# Refining an antibody Fv against a Mos1 transposase HTH domain-containing protein

The starting design is an antibody Fv modelled against a Mos1 transposase HTH domain-containing protein from Trichonephila, possibly just one domain of it.

Target: MEVTRVEQRAYIKIAVLRKRNAMECHSELVEALGNNALPYHTVARWIGMFQQGDEQRSRRPVSVRTDLARAVIEQLMDYIKSHGLH

Starting design: VH: EVQLVESGGGLVQPGGSLRLSCAASGYTFTNYFIHWVRQAPGKGLEWVGYNYIRDGNTNYNEKFKGRFTISSDKSKNTAYLQMNSLRAEDTAVYYCSRDGGPVDLAYWGQGTLVTVSS VL: DIQMTQSPSSLSASVGDRVTITCRASQAIYDDLAWYQQKPGKAPKLLIYSATSLETGVPSRFSGSGSGTDFTLTISSLQPEDFATYYCQEDGSDVFTFGQGTKVEIK

Predicted starting complex, target first:
Amino acid sequence: MEVTRVEQRAYIKIAVLRKRNAMECHSELVEALGNNALPYHTVARWIGMFQQGDEQRSRRPVSVRTDLARAVIEQLMDYIKSHGLH
Amino acid sequence: EVQLVESGGGLVQPGGSLRLSCAASGYTFTNYFIHWVRQAPGKGLEWVGYNYIRDGNTNYNEKFKGRFTISSDKSKNTAYLQMNSLRAEDTAVYYCSRDGGPVDLAYWGQGTLVTVSS
Amino acid sequence: DIQMTQSPSSLSASVGDRVTITCRASQAIYDDLAWYQQKPGKAPKLLIYSATSLETGVPSRFSGSGSGTDFTLTISSLQPEDFATYYCQEDGSDVFTFGQGTKVEIK
């Protein structure tokens, strides 16, 4: 099962809440996803964005509103945690 | 509010070395990437490399690996580009730029000119 | 590494014209593309990020479109201040390749 960019972004947001740094987060994605993992720069940039609480001013907007996007992201994170370890 | 100021450019002979500085202000220096981008006279933009200030991670355009080193000093809010073994084709205006935090190069310095000539 | 090819390399246009500039990536980059404007003697200015999102303060006559490998910058009605050189850049990798640039000149 392929893990999408949206799912990886959700994982990164959770990693920020768990106080993971960019190297730790990227390493976990590479371990789980190999070549499908987002590049280091992308992971680090998103971590910086989430740490600043810059969701309202995101430069990579998604099609869903913030409250709906959060709910969808939380559902996908359970999926990634239970599945992306494989 | 966000400001980036390059300095250290000048005239240098082929084979010489030069260190450029990028003084940053108006934001939390450790939270962003600093990129170096150059532009030879009459030519397009060429990405040199980046430094993620928080953890020191760097990456380079393969063209410059071995000759150019990007670094930073968190206590001075300053990024550096060390250029060694300079050649005539390294003559360019050198810019530093910050990712537009969340993304992309939204903030640029005014550039510093490096001239490599006998 | 990803190659970015812009076309045309230059064009001549009149005030009020609709101008389109294209950028092609050698491999898919999703929407990880930015457009910049540069005037002589000045640093580049970000216009469009994430292929289609307008940067703050950029006039609405600028728009970006495309995804994957083929991207377009459009100026719907060219203004005198829009005569400049335009660059695309991919930022979906750990390498940040610029296109060669497109010079927009007054006819």
């Amino acid at each position: 099962m392929e893990v999408t960019r949206v799912e990886q972004r959700a994982y990164i947001k959770i990693a920020v809440l768990r106080k993971r740094n960019a190297m730790e987060c990227h390493s976990e994605l590479v371990e789980a996803l190999g070549n499908n993992a987002l590049p280091y720069h992308t992971v680090a940039r998103w971590i910086g964005m989430f740490q600043q609480g810059d969701e309202q001013r995101s430069r990579r907007p998604v099609s869903v509103r913030t409250d709906l996007a959060r709910a969808v992201i939380e559902q996908l994170m359970d999926y990634i945690k239970s599945h992306g370890l494989h | 509010e966000v400001q980036l100021v390059e300095s250290g450019g000048g005239l240098v002979q082929p084979g010489g070395s030069l260190r450029l500085s990028c003084a940053a202000s108006g934001y939390t220096f450790t939270n962003y990437f600093i990129h170096w981008v150059r532009q030879a006279p009459g030519k397009g933009l060429e990405w040199v490399g980046y430094n993620y200030i928080r953890d020191g991670n760097t990456n380079y355009n393969e063209k410059f690996k071995g000759r150019f080193t990007i670094s930073s000093d968190k206590s001075k809010n300053t990024a550096y580009l060390q250029m060694n073994s300079l050649r005539a084709e390294d003559t360019a205006v050198y810019y530093c730029s910050r990712d537009g935090g969340p993304v992309d190069l939204a903030y640029w310095g005014q550039g510093t000119l490096v001239t490599v000539s006998s | 590494d990803i190659q970015m090819t812009q076309s045309p390399s230059s064009l001549s246009a009149s005030v009020g014209d609709r101008v389109t500039i294209t950028c092609r990536a050698s491999q898919a980059i999703y929407d990880d593309l930015a457009w910049y404007q540069q005037k002589p003697g000045k640093a580049p200015k970000l216009l469009i990020y994430s292929a289609t999102s307008l940067e703050t303060g950029v006039p609405s006559r600028f728009s970006g479109s495309g995804s994957g490998t083929d991207f377009t910058l459009t100026i719907s009605s060219l203004q005198p201040e829009d005569f400049a050189t335009y660059y695309c850049q991919e930022d979906g990798s750990d390498v940040f390749t610029f296109g060669q640039g497109t010079k927009v000149e007054i006819k």

Numbering is sequential along each chain and follows no antibody scheme. The Fv sits on a helical stretch of the target bearing Tyr40, His41, Ala44 and Arg45. Heavy-chain Phe33, Tyr50 and Tyr52 and light-chain Phe96 lay their rings against it, while heavy-chain Asp104 and light-chain Asp91 form salt bridges with target Arg45. Heavy-chain CDR-H2 also reaches target Met23, and light-chain CDR-L1 meets target Arg5. All structures and effects here come from a structure prediction model, with no binding measured.

## Heavy-chain Phe33Tyr

Heavy-chain Phe33, in CDR-H1, rests against target His41 and Ala44. With tyrosine there, the variant is predicted to bind more weakly and is dropped. It has no reliable pose, so crowding by the added hydroxyl is only a possibility.

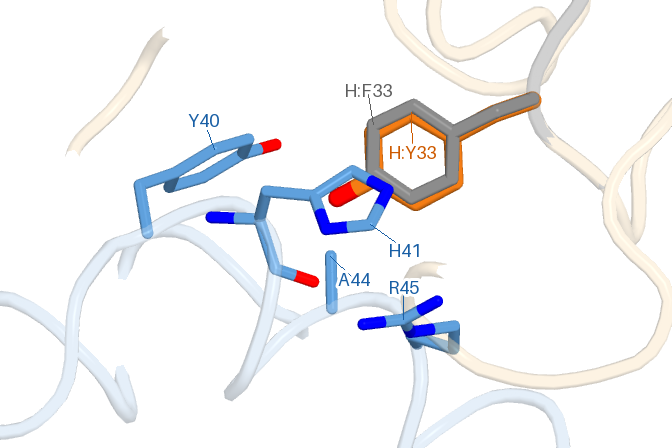
Heavy-chain Phe33Tyr is laid onto the earlier pose, with the old side chain gray, the new one orange, and target Tyr40, His41, Ala44 and Arg45 blue. Only one of the repeated predictions is pictured each time, with dashes for its possible hydrogen bonds; the text goes by what most predictions agree on, which may be fewer bonds.

## Light-chain Asp32Gln

Light-chain Asp32, in CDR-L1, forms a salt bridge with target Arg5. Glutamine leaves predicted binding about the same and is not kept. The amide lies against Arg5 and hydrogen-bonds to it, while heavy-chain Asp99 gains a salt bridge with target Arg45. Together these may offset the lost charge pair.

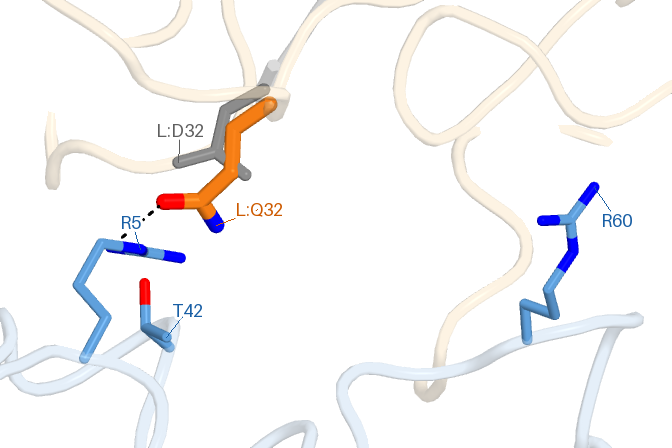
Light-chain Asp32Gln is shown with target Arg5, Thr42 and Arg60.

## Light-chain Asp31Ile

Neighbouring light-chain Asp31 has no lasting contact with the target. Isoleucine is predicted to make little difference, and aspartate stays. The new side chain only grazes target Arg59, probably burying little surface. Heavy-chain Asp99 again pairs with target Arg45, without evident benefit.

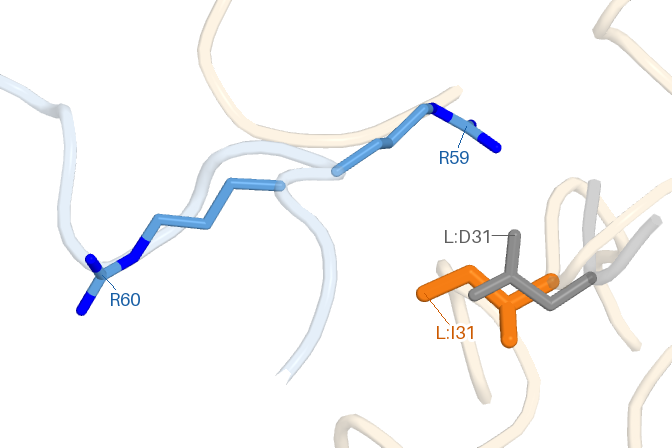
Light-chain Asp31Ile appears beside target Arg59 and Arg60.

## Heavy-chain Asn57His

In CDR-H2, heavy-chain Asn57 lies against target Tyr40. The histidine variant is predicted to bind more tightly and becomes the working design. Histidine meets the same tyrosine, and its ring may fit that aromatic surface better than an amide does. A new salt bridge between light-chain Asp31 and target Arg60 could also contribute.

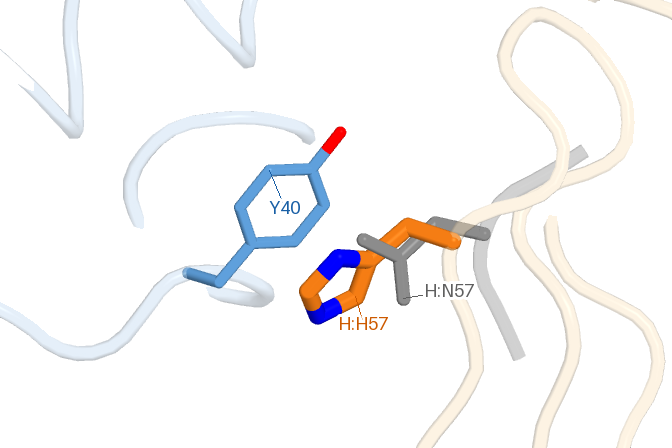
Heavy-chain Asn57His is shown against target Tyr40.

## Light-chain Asp32Leu

Leucine replaces light-chain Asp32, the salt-bridge partner of target Arg5. This is predicted to destabilize the complex, so aspartate remains. Leucine hardly reaches Arg5 and the pose shifts. Heavy-chain Asp99 loses its hydrogen bond to target His41, and light-chain Asp31 its bridge to target Arg60. Since glutamine is tolerated, the position probably needs polarity more than charge.

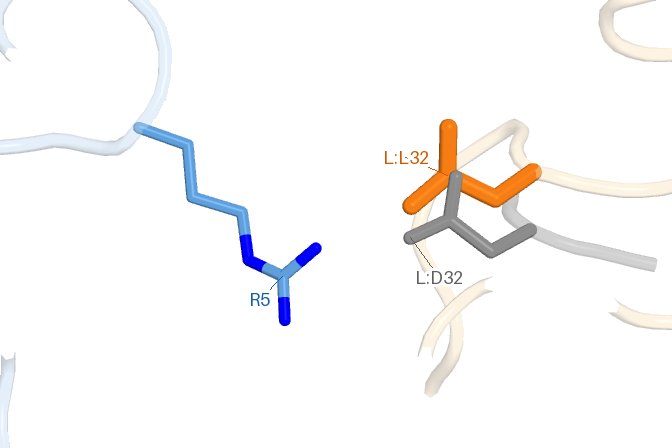
Light-chain Asp32Leu is drawn with target Arg5.

## Heavy-chain Phe33Trp

In the working design, heavy-chain Phe33 contacts target His41, Ala44 and Arg45. With tryptophan, the Fv is predicted to bind more weakly, and the replacement is discarded. The pose is too uncertain to interpret, but the results for tyrosine and tryptophan together suggest limited room against the helix.

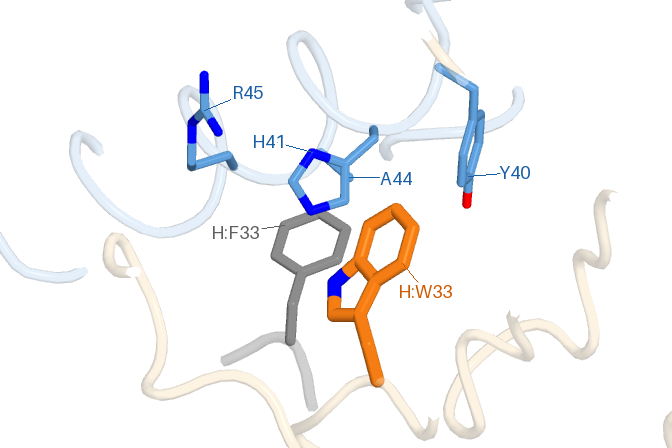
Heavy-chain Phe33Trp appears with target Tyr40, His41, Ala44 and Arg45.

## Light-chain Gly92Tyr

Light-chain Gly92, in CDR-L3, brushes target Pro39 and Thr42. Predicted binding is essentially unchanged with tyrosine, and glycine stays. The ring skims those residues and target Arg5, apparently finding space but no snug surface.

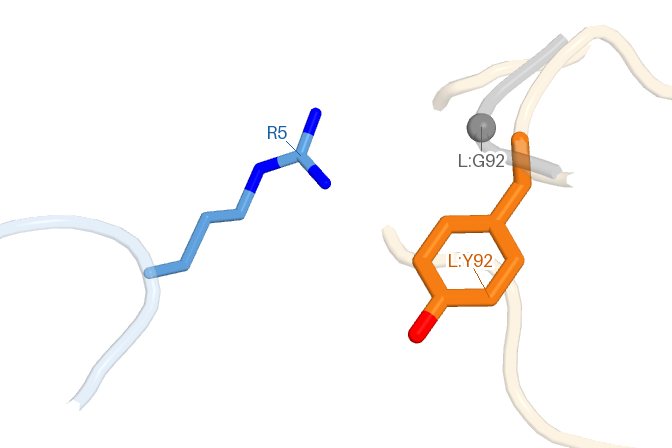
Light-chain Gly92Tyr is shown near target Arg5.

## Heavy-chain Tyr32Ser

Heavy-chain Tyr32, in CDR-H1, makes no persistent target contact. The serine variant is predicted to bind about as well and is not adopted. Serine also stays clear of the target, which may explain the tolerance. The bridge from light-chain Asp31 to target Arg60 disappears at no apparent cost.

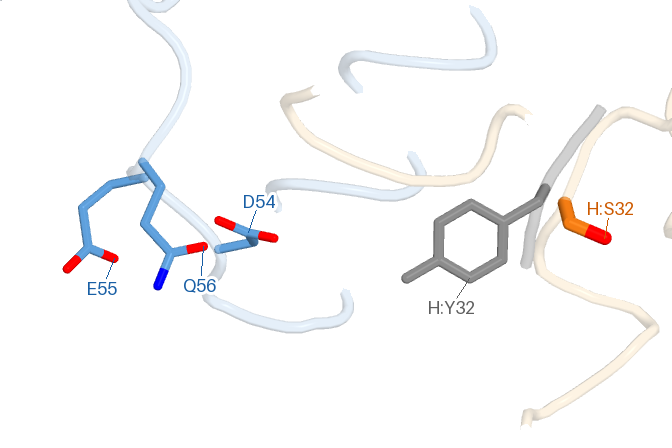
Heavy-chain Tyr32Ser is drawn with target Asp54, Glu55 and Gln56.

## Heavy-chain Asp55Ile

Heavy-chain Asp55, in CDR-H2, leans on target Met23 and hydrogen-bonds to target Tyr40. Isoleucine is predicted to destabilize the complex severely and is rejected. No dependable pose emerges. A branched hydrocarbon cannot accept the hydrogen bond, so the loop may have lost a polar anchor.

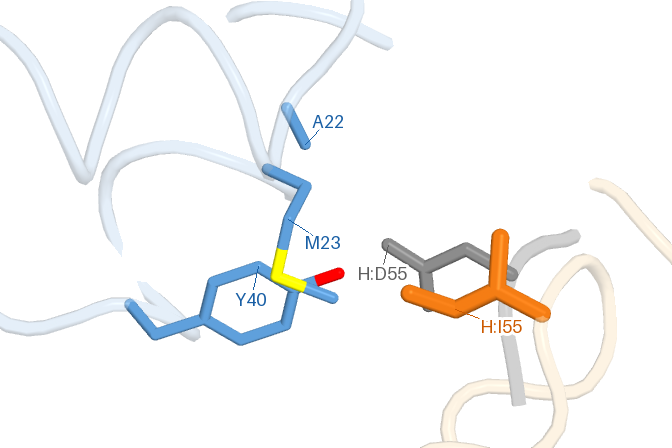
Heavy-chain Asp55Ile appears with target Ala22, Met23 and Tyr40.

## Light-chain Ser50Asp

In CDR-L2, light-chain Ser50 makes glancing contact with target Arg59. Aspartate is predicted to leave stability much as it is, so serine is retained. The acid settles against Arg59 without forming a salt bridge, perhaps because this loop arginine is too mobile to hold.

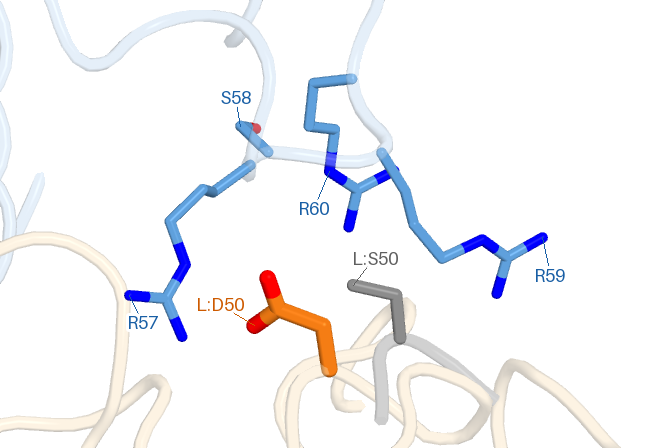
Light-chain Ser50Asp is shown with target Arg57, Ser58, Arg59 and Arg60.

## Heavy-chain Asp55Glu

Glutamate replaces heavy-chain Asp55, which contacts target Met23 and hydrogen-bonds to target Tyr40. The replacement is predicted to stabilize the complex and joins the working design. Glutamate keeps the Tyr40 bond, lies along target Asn21, Ala22 and Met23, and hydrogen-bonds to the backbone of Ala22 and Met23. The extra methylene probably brings the carboxylate to the start of a helix, where free backbone NH groups suit a negative charge.

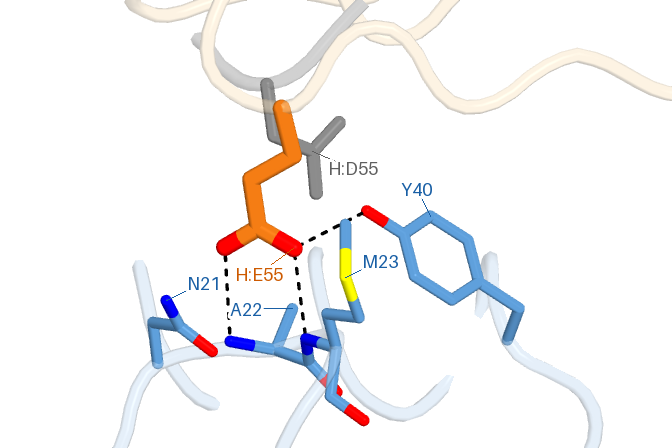
Heavy-chain Asp55Glu is drawn with target Asn21, Ala22, Met23 and Tyr40.

## Heavy-chain Phe33Leu + heavy-chain Tyr52Trp + light-chain Tyr30His

Heavy-chain Phe33 now touches target Tyr40, His41 and Ala44, heavy-chain Tyr52 touches target Tyr40 and Ala44, and light-chain Tyr30 lies against target Arg5 and Arg60. The combined variant is predicted to bind more tightly, and all three replacements carry forward.

Heavy-chain Leu33 fits against target His41, Ala44 and Arg45, and heavy-chain Trp52 extends its position's reach to target Ala22. Light-chain His30 both contacts and hydrogen-bonds to target Arg5. Heavy-chain Asn31 meets target Gly48, and hydrogen bonds form between the backbones of heavy-chain Gly101 and target Arg45, and from the light-chain Asp91 backbone to target His41. Meanwhile, heavy-chain Asp99 loses its bond to His41, and light-chain Asp31 and Asp94 part from target Arg60 and Pro39, respectively. The smaller leucine may let the helix settle against the broader tryptophan, but no replacement can be credited alone.

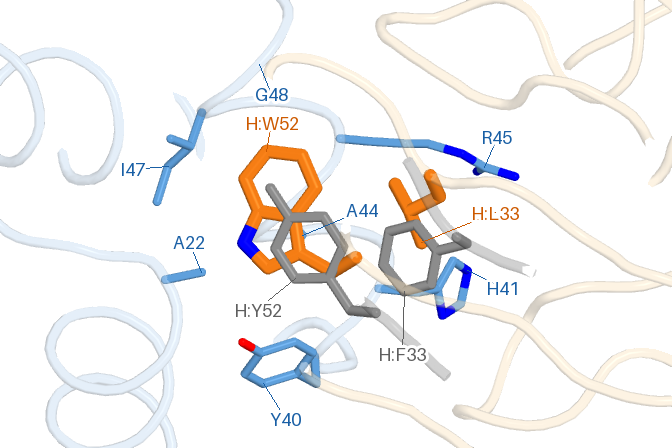
Heavy-chain Tyr52Trp + Phe33Leu appears with target Ala22, Tyr40, His41, Ala44 and Arg45.

## Heavy-chain Arg54Pro + Asp104Glu

Heavy-chain Arg54, in CDR-H2, contacts target Gln51, while heavy-chain Asp104, in CDR-H3, pairs with target Arg45. Together the replacements are predicted to stabilize the complex, and both enter the working design. Glutamate preserves the salt bridge, proline has no sustained target contact, and the recently gained contacts of heavy-chain Asn31 and Gly101 vanish. The contacts do not explain the gain. Proline might stiffen its loop, or glutamate might reach the arginine more comfortably.

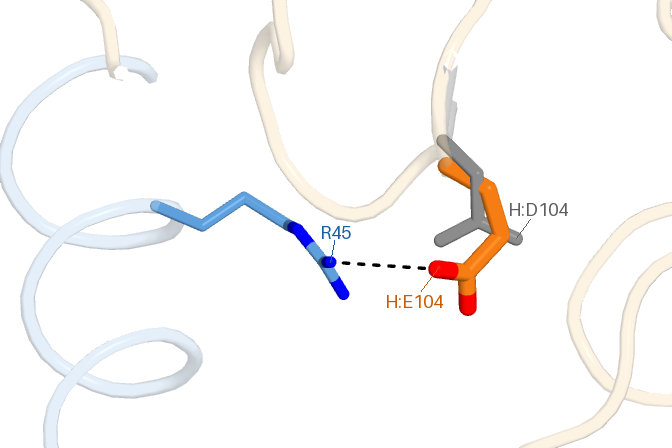
Heavy-chain Asp104Glu is shown with target Arg45.

## Heavy-chain Trp52Tyr + Glu55Asp + His57Tyr

This variant restores two starting residues in CDR-H2 and adds a new tyrosine. Heavy-chain Trp52 covers target Ala22, Tyr40 and Ala44, heavy-chain Glu55 holds the target backbone at Ala22 and Met23, and heavy-chain His57 rests on target Tyr40. The variant is predicted to bind far more weakly and is set aside. The Fv adopts a different pose, with all three new residues contacting target His41. Giving up the grip around Ala22 plausibly lets the loop move, although the individual effects cannot be separated.

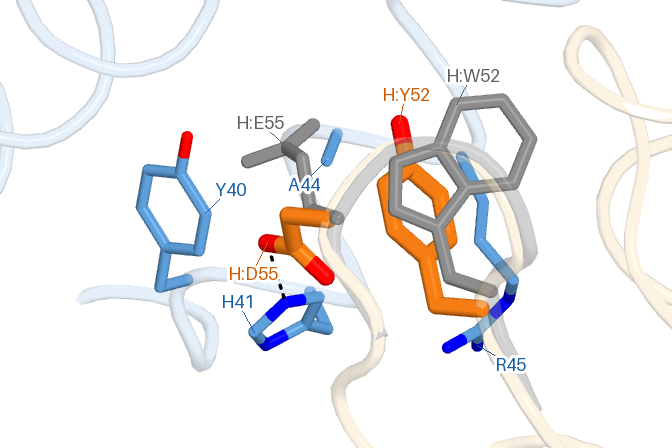
Heavy-chain Trp52Tyr + Glu55Asp is drawn with target Tyr40, His41, Ala44 and Arg45, the old binder laid onto the new pose.

## Heavy-chain Asp99Gly

Heavy-chain Asp99, in CDR-H3, now forms a salt bridge with target Arg45. Removing its side chain is predicted to destabilize the complex greatly, so aspartate stays. Glycine makes no stable contact. Light-chain Asp91 loses its bridge to Arg45 and a hydrogen bond to target His41, and heavy-chain Leu33 leaves target Ala44, although heavy-chain Glu104 picks up His41. The aspartate probably organizes this polar network, and glycine may also loosen the loop.

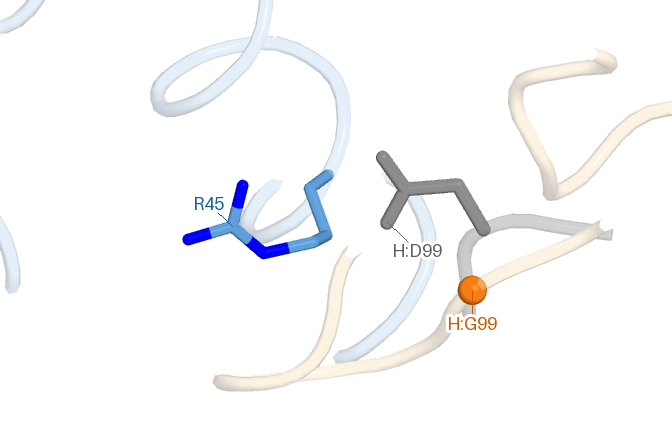
Heavy-chain Asp99Gly appears beside target Arg45.

## Heavy-chain Thr28Arg + light-chain Tyr49Phe

Heavy-chain Thr28, in CDR-H1, has no regular target contact, while light-chain Tyr49, in the framework, lies against target Arg59. Predicted binding is about level, and neither replacement is kept. The new arginine finds no partner, and phenylalanine preserves the Arg59 contact, suggesting that the ring is enough for it.

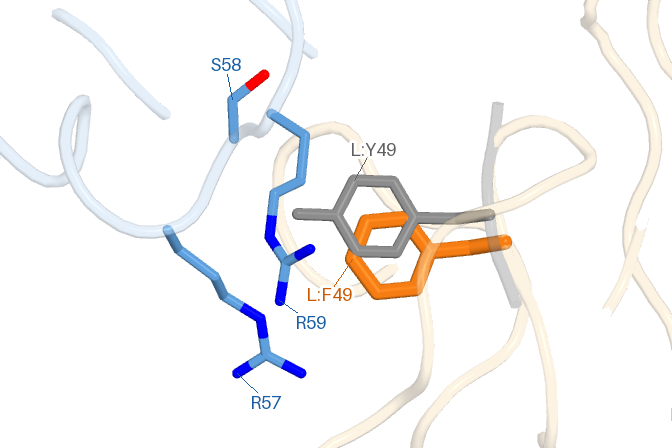
Light-chain Tyr49Phe is shown with target Arg57, Ser58 and Arg59.

## The final design and what the target wants

The best design carries heavy-chain Phe33Leu + Tyr52Trp + Arg54Pro + Asp55Glu + Asn57His + Asp104Glu and light-chain Tyr30His. It is predicted to bind far more tightly than the starting design, with a confidently modelled interface.

Final design: VH: EVQLVESGGGLVQPGGSLRLSCAASGYTFTNYLIHWVRQAPGKGLEWVGYNWIPEGHTNYNEKFKGRFTISSDKSKNTAYLQMNSLRAEDTAVYYCSRDGGPVELAYWGQGTLVTVSS VL: DIQMTQSPSSLSASVGDRVTITCRASQAIHDDLAWYQQKPGKAPKLLIYSATSLETGVPSRFSGSGSGTDFTLTISSLQPEDFATYYCQEDGSDVFTFGQGTKVEIK

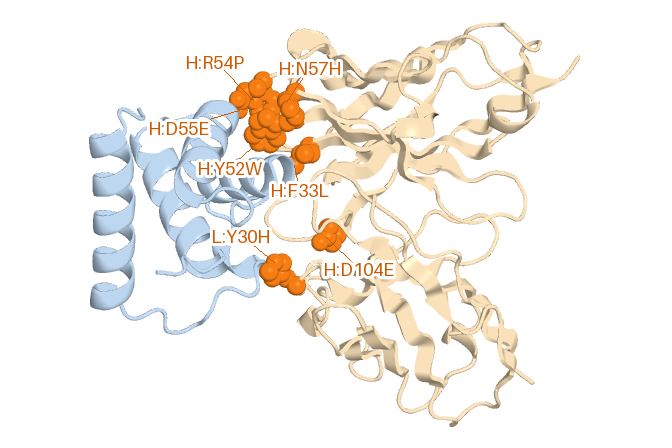
The whole final complex shows the target in pale blue, the binder in pale orange, and side chains that differ from the start as orange spheres.

The predictions favor acids around target Arg45, supplied by heavy-chain Asp99 and Glu104 and light-chain Asp91. Over target Tyr40, His41 and Ala44 they favor close packing, provided by heavy-chain Leu33, Tyr50, Trp52 and His57 and light-chain Phe96, though Leu33 and Trp52 are supported only in combination with other replacements. Heavy-chain position 55 does best with an acid long enough to reach the target backbone at Ala22 and Met23. Target Arg5 is suited by a polar partner at light-chain position 32.

The predictions disfavor rings larger than phenylalanine at heavy-chain position 33, hydrocarbon side chains at heavy-chain position 55 or light-chain position 32, and glycine at heavy-chain position 99. Replacements at the rim, including those facing target Arg59, bring little predicted change.